# Designing a minibinder against a DUF695 domain

A leucine on one of the target's β-strands lies at the center of this site, where a strand and a helix of the starting binder converge on it. The target is a DUF695 domain-containing protein from Pseudomonadota, and the binder is a 92-residue miniprotein. All structures and effects described here come from computation, with none measured by experiment.

Target sequence: MTGKTFNIQIPEAHFTLFDAERDGLPEVIVVNDALLAFPHPELFPWHLRVRLLIEETVQNGMPSPTESKLLFEIGDAIEAAVLYGCTQLGAKNALFLARSTWNEVRELLFQVHDPEIADAALRHLLKSRNWPREWEYRMHEDAQWKEAAYVFALFPLARGNDA

Starting binder: MRIILRFYDEDDEDEYYEVEIEVDPEEDDDARLVELEASLRDEDDDEEDKELPLNLMFRPARASIDELVLELAHLIAAAFGIDEDEVELEIE

A model of the two together, with the target as the first chain:
């Protein structure tokens, strides 16, 4: 078998949008629920967290509508840079896990296959223009998908089964 | 309260898709799963439904409605391959 023999089916994204609460403030969070039963978490053992700073806020740490749309545009560029690239798994290097808006921060969360590919893509993207909002990223190894488990705990069925 | 997101078919000005969510902001703390579908509306024809790749888990008393609605519009626009500025929003 050659280096392109890893025929892993990445599920089509499916989202659950939550209104949640974290530390007494509202959180709006989008979760890729197709990953709840993803059979190969070991192939994406790196957690990537991208933080976009919200500048124009309304009440409770939420962005104004104009600010939110700007953050979506920036986030879409980041998502495209992180998700796509040729790897041993095919055309994708990462799985989109969640997008969170809470307490003056928009976060994008991913599970990544090859952290060097993701790091190179994000470093290039950061340098490619003067961004109208500050954003930064961090990666750490998360082979047990602990970060995803925290996000998946939002689903009532998962909590009920774990209790 | 009713949240309506609407967007039009490029080829037929009389056809549009609509997503409708009914919410009572005074009701309780229990999370409520809302499976979302886009309904095709046409003056002369039967209504068609299209499943969206999207659910809403909603606790009415805690909703950050403006940001929630913007996330919905963004996700719907991506699902249909349109600009989210083409999604019309109505809150009643």
């Amino acid at each position: 078998m050659t280096g392109k023999t890893f025929n892993i089916q990445i599920p089509e994204a499916h989202f659950t949008l939550f209104d949640a609460e974290r530390d007494g403030l509202p959180e709006v969070i989008v979760v890729n629920d197709a990953l709840l039963a993803f059979p190969h978490p070991e192939l994406f053992p790196w957690h990537l967290r991208v933080r976009l700073l919200i500048e124009e806020t309304v009440q409770n740490g939420m962005p104004s509508p104009t600010e939110s749309k700007l953050l979506f545009e920036i986030g879409d560029a980041i998502e495209a840079a992180v998700l796509y690239g040729c790897t041993q798994l095919g055309a994708k290097n990462a799985l989109f896990l969640a997008r969170s808006t809470w307490n003056e921060v928009r976060e994008l969360l991913f599970q990544v296959h090859d952290p060097e590919i993701a790091d190179a893509a994000l470093r290039h993207l950061l340098k490619s223009r003067n961004w109208p909002r500050e954003w930064e990223y961090r990666m750490h190894e998360d082979a047990q998908w602990k970060e995803a488990a925290y996000v998946f705990a939002l689903f009532p069925l998962a909590r009920g089964n774990d209790a | 309260m009713r949240i309506i997101l609407r967007f039009y078919d490029e080829d037929d000005e009389d056809e549009y898709y609509e997503v409708e969510i009914e919410v009572d902001p005074e009701e309780d703390d229990d999370a409520r799963l809302v499976e979302l579908e886009a309904s095709l509306r046409d003056e002369d024809d039967d209504e068609e439904d299209k499943e969206l790749p999207l659910n809403l888990m909603f606790r009415p008393a805690r909703a950050s409605i403006d940001e929630l609605v913007l996330e919905l519009a963004h996700l719907i626009a991506a699902a249909f391959g349109i600009d989210e500025d083409e999604v019309e929003l109505e809150i009643e």

That leucine is the target's L17. Binder residues 53–57 run alongside target residues 14–19, making backbone hydrogen bonds, while the binder's first helix lies across target L17, V28, V30 and F72. Each mutant is built on, and compared with, the parent sequence, meaning the best design so far. Edits always refer to the binder.

## The helix and its surroundings

The first mutant is E67Q+A78K, both in the helix. E67 lies against target V28, M62, P63 and T101, hydrogen-bonds to target S68 and forms a salt bridge with target R106. A78 has no steady contact. The predicted effect is favorable for binding. Q67 gives up the salt bridge but stays against target M62 and hydrogen-bonds to the backbone of target P63, while K78 pairs with target D76 and E79. A lysine plausibly suits that acidic patch, though either edit could be responsible. Both are carried forward.

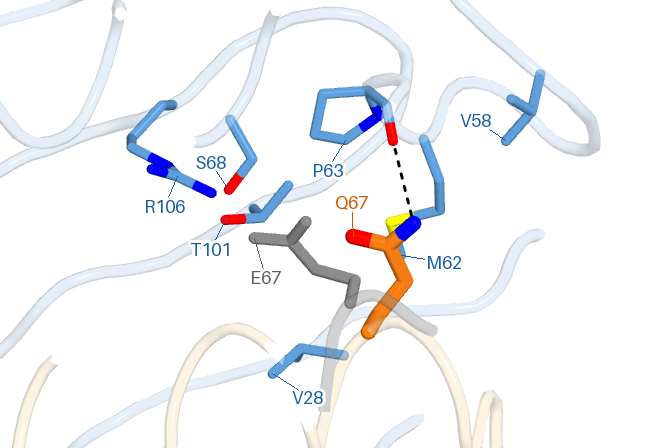
E67Q near target M62, P63, S68 and R106, with the old side chain gray, the new one orange and target residues blue. Dashes in these pictures mark polar contacts in a single prediction; only those that persist from model to model count as bonds in the text.

Next comes N55T+K78N. N55, in the strand, rests on target T16 and makes backbone hydrogen bonds with target F15 and L17, while K78 holds its new salt bridges. Once these edits are introduced, the modelled interaction weakens. T55 keeps the asparagine's contacts, but N78 only grazes target D76. The lost charge pairing is the most visible explanation, although the threonine may also contribute.

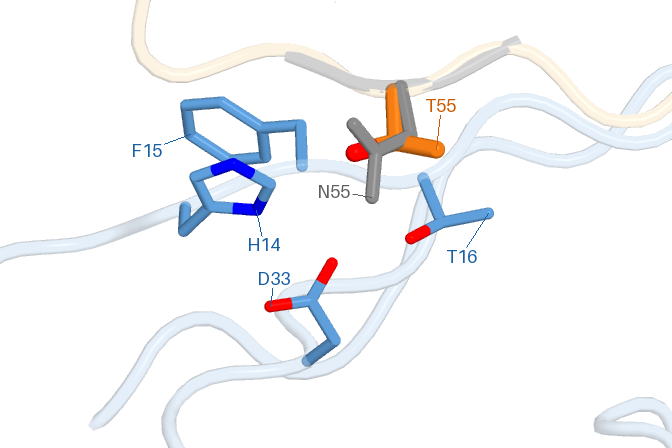
N55T beside target H14, F15 and T16.

In A63L+E71D, the loop residue A63 starts against target D19. E71 lies on target L17, V30 and F72 and forms a salt bridge with target R99. This mutant's predicted binding falls short of the parent's. L63 finds no steady partner, and D71 keeps the salt bridge but trades target L17 for V28. Aspartate is one methylene shorter, so it may be unable to cover the leucine while also reaching the arginine.

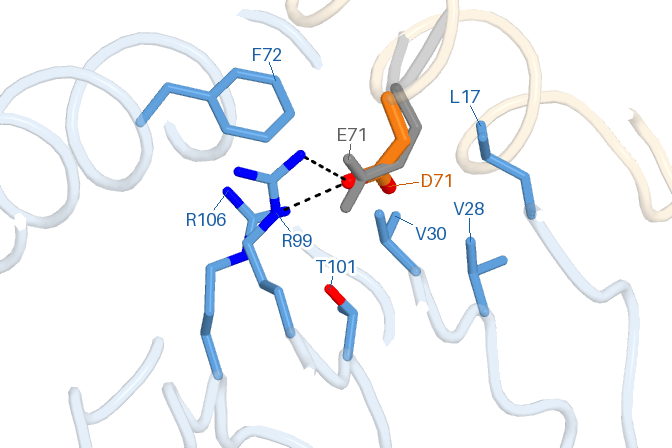
E71D among target L17, V28, V30, F72 and R99.

## The paired strand and the loop that follows

M57V+F58M changes the end of the binder's strand. M57 makes backbone hydrogen bonds with target L17 and D19 and rests on target F18 and A158, whereas F58 merely brushes target D19. Relative to the parent sequence, the pair strengthens the computed association. V57 keeps the methionine's contacts, and M58 settles against target D19. Next door, binder R59 gains a hydrogen bond to the backbone of target A20 and a salt bridge with target E21. Valine favors β-structure, so the two edits may help seat the strand and the loop beyond it. Both join the parent sequence.

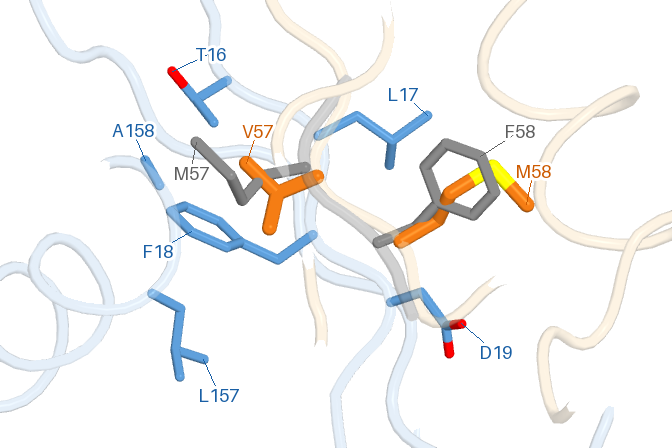
M57V+F58M along target L17, F18 and D19, with A158 nearby.

N55I+I91V combines an edit to N55, which lies on target T16, with one to I91, which has no steady target contact. The predicted effect is strongly unfavorable. I55 keeps the backbone bonds but leans on target H14 instead of T16, and V91 remains out of contact. Farther along, binder M58 and R59 lose their hold on target D19. As with threonine, intact backbone bonds do not guarantee a good outcome, which suggests that the asparagine side chain itself matters.

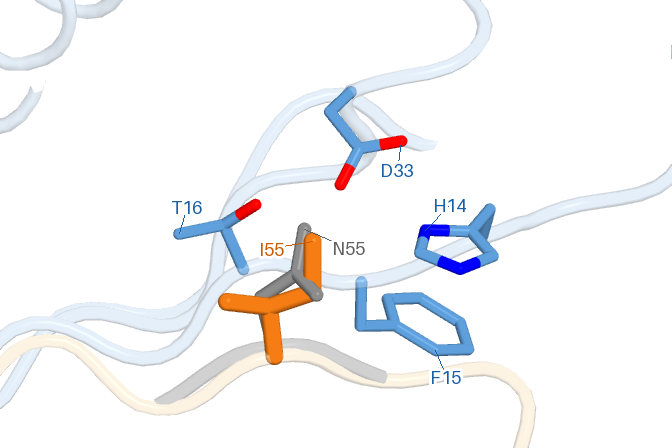
N55I beside target H14, F15 and T16.

The next mutant is L56V+S64V. L56 sits on target L17, and the loop residue S64 only skims target D19 and P26. With these edits, the interaction is expected to weaken. V56 still reaches target L17 and V64 nestles against target P26, V28 and M62, but binder N55 leaves target T16 and binder M58 leaves target D19. The new nonpolar contacts may come at the price of a less well seated strand.

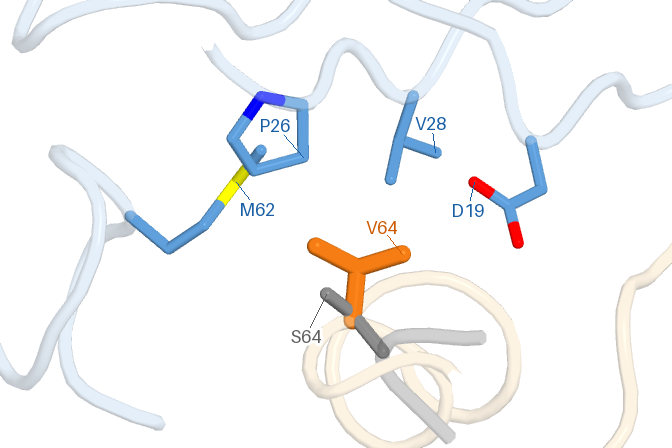
S64V near target D19, P26, V28 and M62.

In L68M+E84L, the helix residue L68 begins against target L17, D19 and V28, and E84 is just within reach of target F72. The mutant underperforms the parent in predicted binding. M68 keeps the leucine's partners and adds target F18, while L84 rests on target F72. Binder M58 and R59 slip from target D19 and A20, respectively, but the contacts offer no clear explanation.

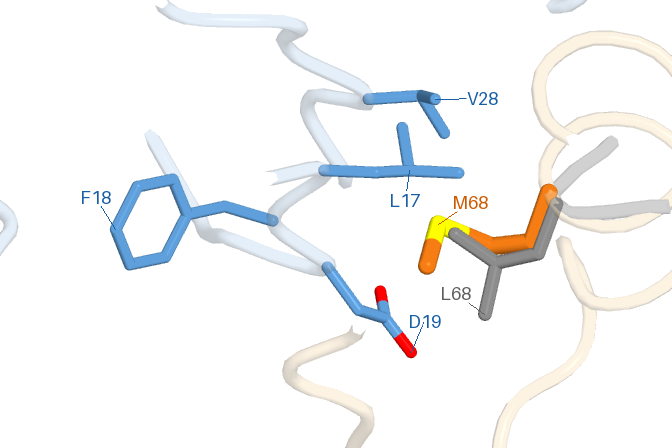
L68M among target L17, F18, D19 and V28.

R59E+L72F alters the loop and the helix together. R59 forms salt bridges with target D19 and E21 and hydrogen-bonds to the backbone of target A20, while L72 touches target L17. Compared with the parent, the computed association is much weaker. E59 stays against target D19 and A20 without the salt bridges. F72 on the binder still meets target L17, but binder E71 loses target L17 and V28. Placing a carboxylate beside two acidic residues is probably costly, and the larger ring may crowd the helix as well.

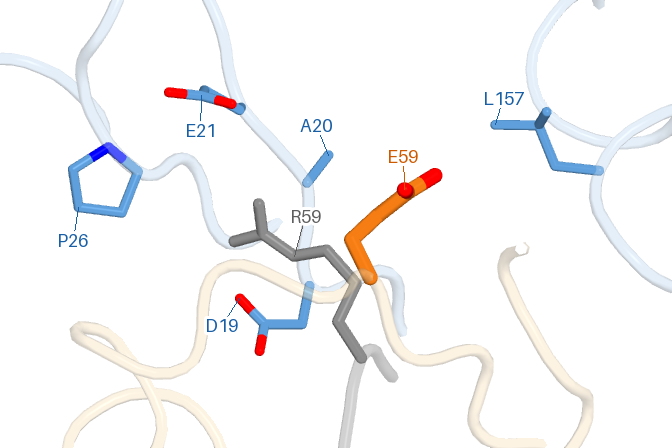
R59E facing target D19, A20 and E21.

## The strand near H14 and F15, and the flanking loops

P53G+L54E changes the entrance to the strand. P53 lies on target H14 and makes a backbone hydrogen bond with target F15, whose ring supports binder L54. The predicted effect on binding is sharply unfavorable. G53 hardly touches target H14, E54 has no steady contact, and binder L56 comes off target L17. A flexible glycine next to a charged side chain likely loosens an end that proline and leucine had held in place.

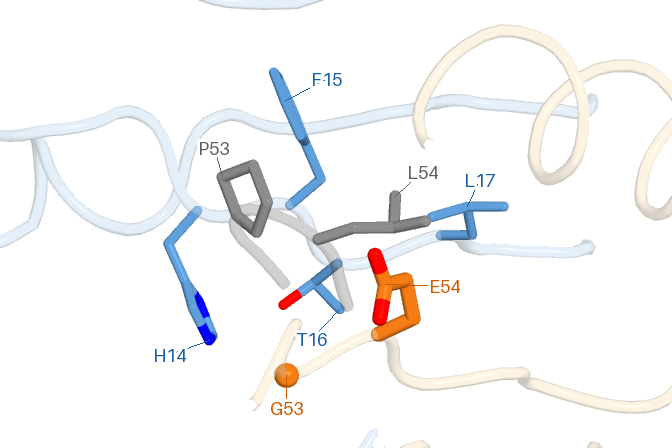
P53G+L54E near target H14, F15, T16 and L17, with the old binder laid onto the new pose.

In L33Q+L56F, L33 is a loop residue that grazes target A158, and L56 is the strand's side-chain contact with target L17. Once both are replaced, the modelled interaction weakens greatly. Q33 brushes target F155 and F56 stays on target L17, but binder R59 loses its salt bridges with target D19 and E21. Both valine and phenylalanine at 56 accompany lost contacts along the strand or its loop, so leucine may be the best fit, though neither is tested alone.

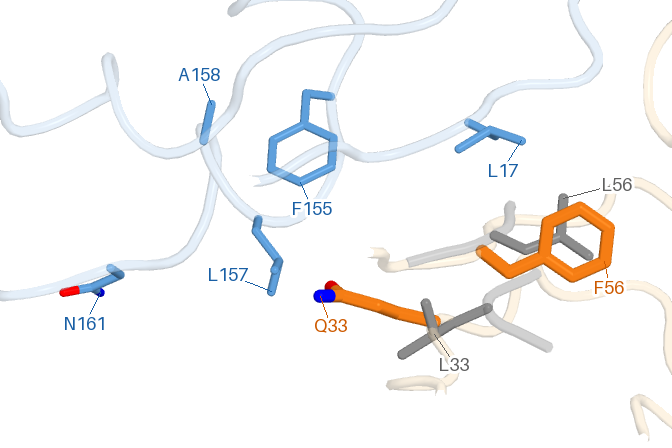
L33Q+L56F with target L17, F155, L157, A158 and N161.

L33D+L54R puts charges in place of the leucines near target A158 and F15. This mutant's predicted binding falls far below the parent's. Neither new residue makes a steady contact, the binder shifts position, and the backbone bonds from binder P53 to target F15 and from binder N55 to target L17 disappear. Losing the nonpolar contact with target F15 may let the strand peel away.

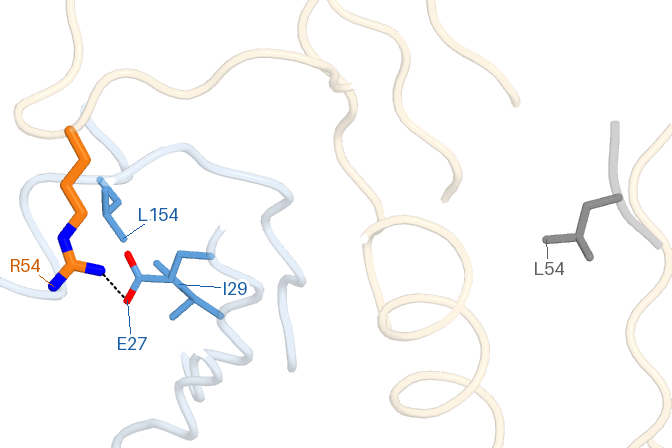
L54R near target E27, I29 and L154, with the old binder laid onto the new pose.

R32E+L54E replaces R32, a loop residue that skims target N161, along with L54 on target F15. Relative to the parent, the computed association is far weaker. E32 has no steady partner and E54 only brushes target H14. Binder N55 now meets target A13 and H14, and binder L56 meets target F15, as though the strand had slid out of register. With similar outcomes for either charge at 54, the missing hydrophobic side chain is a likely cause.

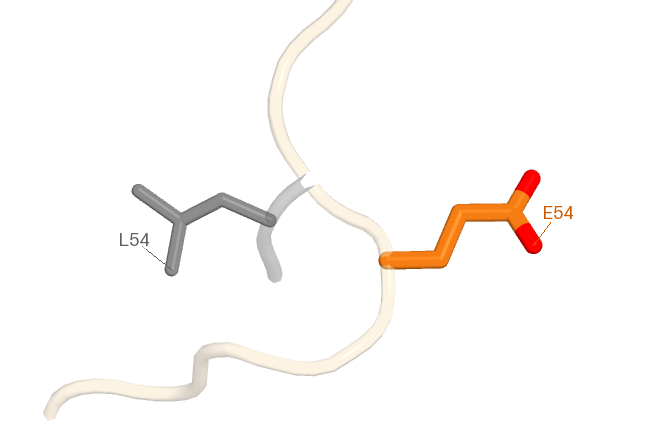
L54E, with the old binder laid onto the new pose and no target residue close enough to be drawn.

L54S+R62K again changes the leucine on target F15, this time with R62, which forms a salt bridge with target E21. The predicted effect is very unfavorable. S54 still touches target F15, but K62 loses the bridge and only grazes target D19. Serine offers the ring little nonpolar surface, and lysine may lack the reach of arginine, so both edits could contribute.

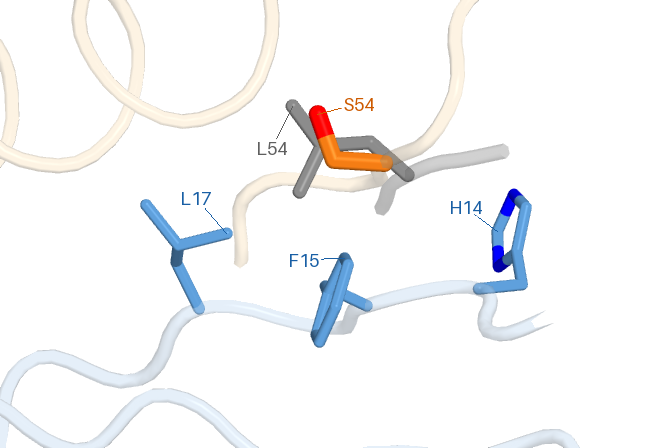
L54S beside target H14, F15 and L17.

In L33E+N55S, the outgoing residues are L33, lightly touching target A158, and N55, resting on target T16. With the pair introduced, the interaction is predicted to weaken greatly. E33 brushes target R159 and S55 keeps the asparagine's contacts, yet binder M58 and R59 lose target D19, as they do with isoleucine at 55. This again hints at a role for asparagine. However, every polar replacement of L33 also accompanies a large predicted loss, so that leucine may support the binder's own fold.

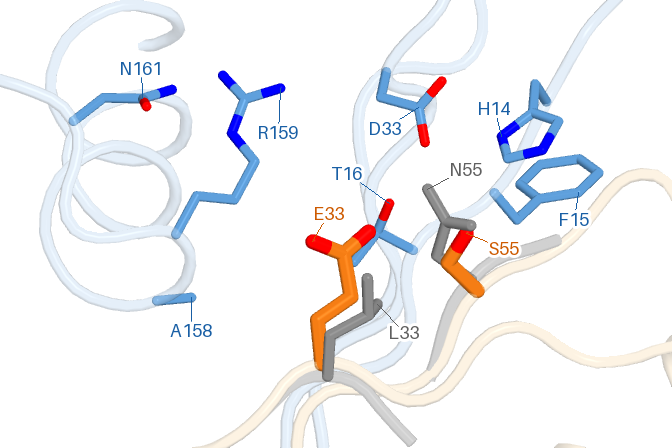
N55S+L33E with target H14, F15, T16, A158 and R159.

L54M+R59M places methionine at both ends of the strand, replacing L54 on target F15 and R59 between target D19 and E21. Its modelled binding underperforms the parent's. M54 touches target F15 and L17, while M59 lies on target D19 and A20 without salt bridges. The loss is milder than in the other mutants at either position, plausibly because methionine keeps 54 nonpolar and brings no repelling charge to 59.

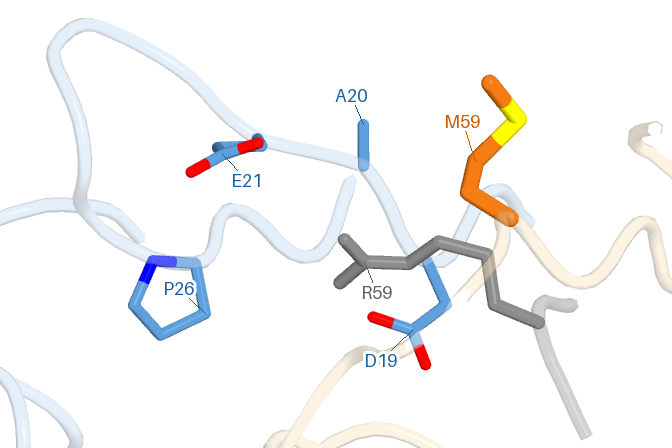
R59M facing target D19, A20 and E21.

P53S+S64P removes the proline on target H14 and introduces one at S64, which skims target D19 and P26. Against the parent sequence, these edits weaken the computed association. S53 hydrogen-bonds to target H14 through backbone atoms but loses the bond to target F15. P64 rests on target P26 and V28, and binder D85 loses its salt bridge with target K69. As with glycine, replacing P53 may leave the strand's entrance less ordered.

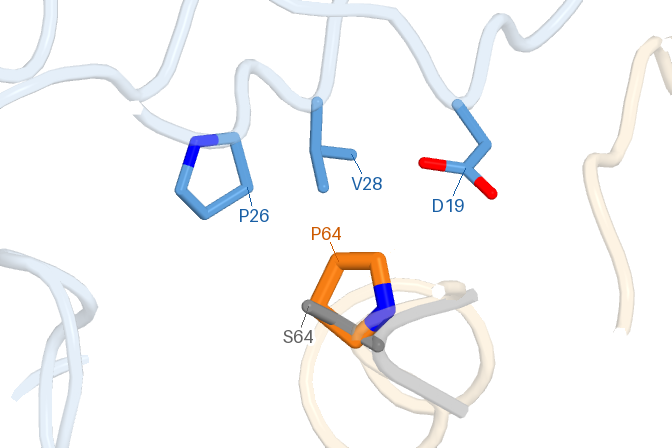
S64P near target D19, P26 and V28.

## What this target wants from a binder

The best design carries E67Q+A78K+M57V+F58M. It is predicted to bind far better than the starting binder, with a confidently modelled interface.

Final binder: MRIILRFYDEDDEDEYYEVEIEVDPEEDDDARLVELEASLRDEDDDEEDKELPLNLVMRPARASIDQLVLELAHLIAKAFGIDEDEVELEIE

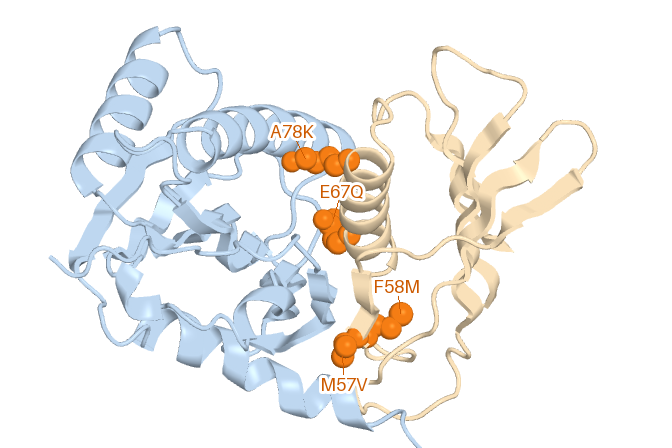
The whole final complex, with the target pale blue, the binder pale orange and the side chains that differ from the start as orange spheres.

Because edits always come in pairs, preferences at single positions remain inferences. The predictions favor a binder strand paired with target F15 through D19, with proline at 53, leucine at 54 against target F15, asparagine at 55, and valine and methionine at 57 and 58. They favor surrounding target L17 with binder L56, L68, L72 and the long side chain of E71, which also reaches target R99.

Around that core, the predictions favor complementary charges: binder R59 and R62 for target D19 and E21, and binder K78 for target D76 and E79. Neutral glutamine serves at 67, beside the backbone of target P63.

They disfavor charged or small polar residues at 54, an acid at 59, polar replacements for binder L33, and substitutions at 53, 55 or 56. Added nonpolar contacts from binder positions 64, 68 or 84 bring no predicted gain in the pairs tried, so keeping the strand seated appears to matter more than enlarging the interface.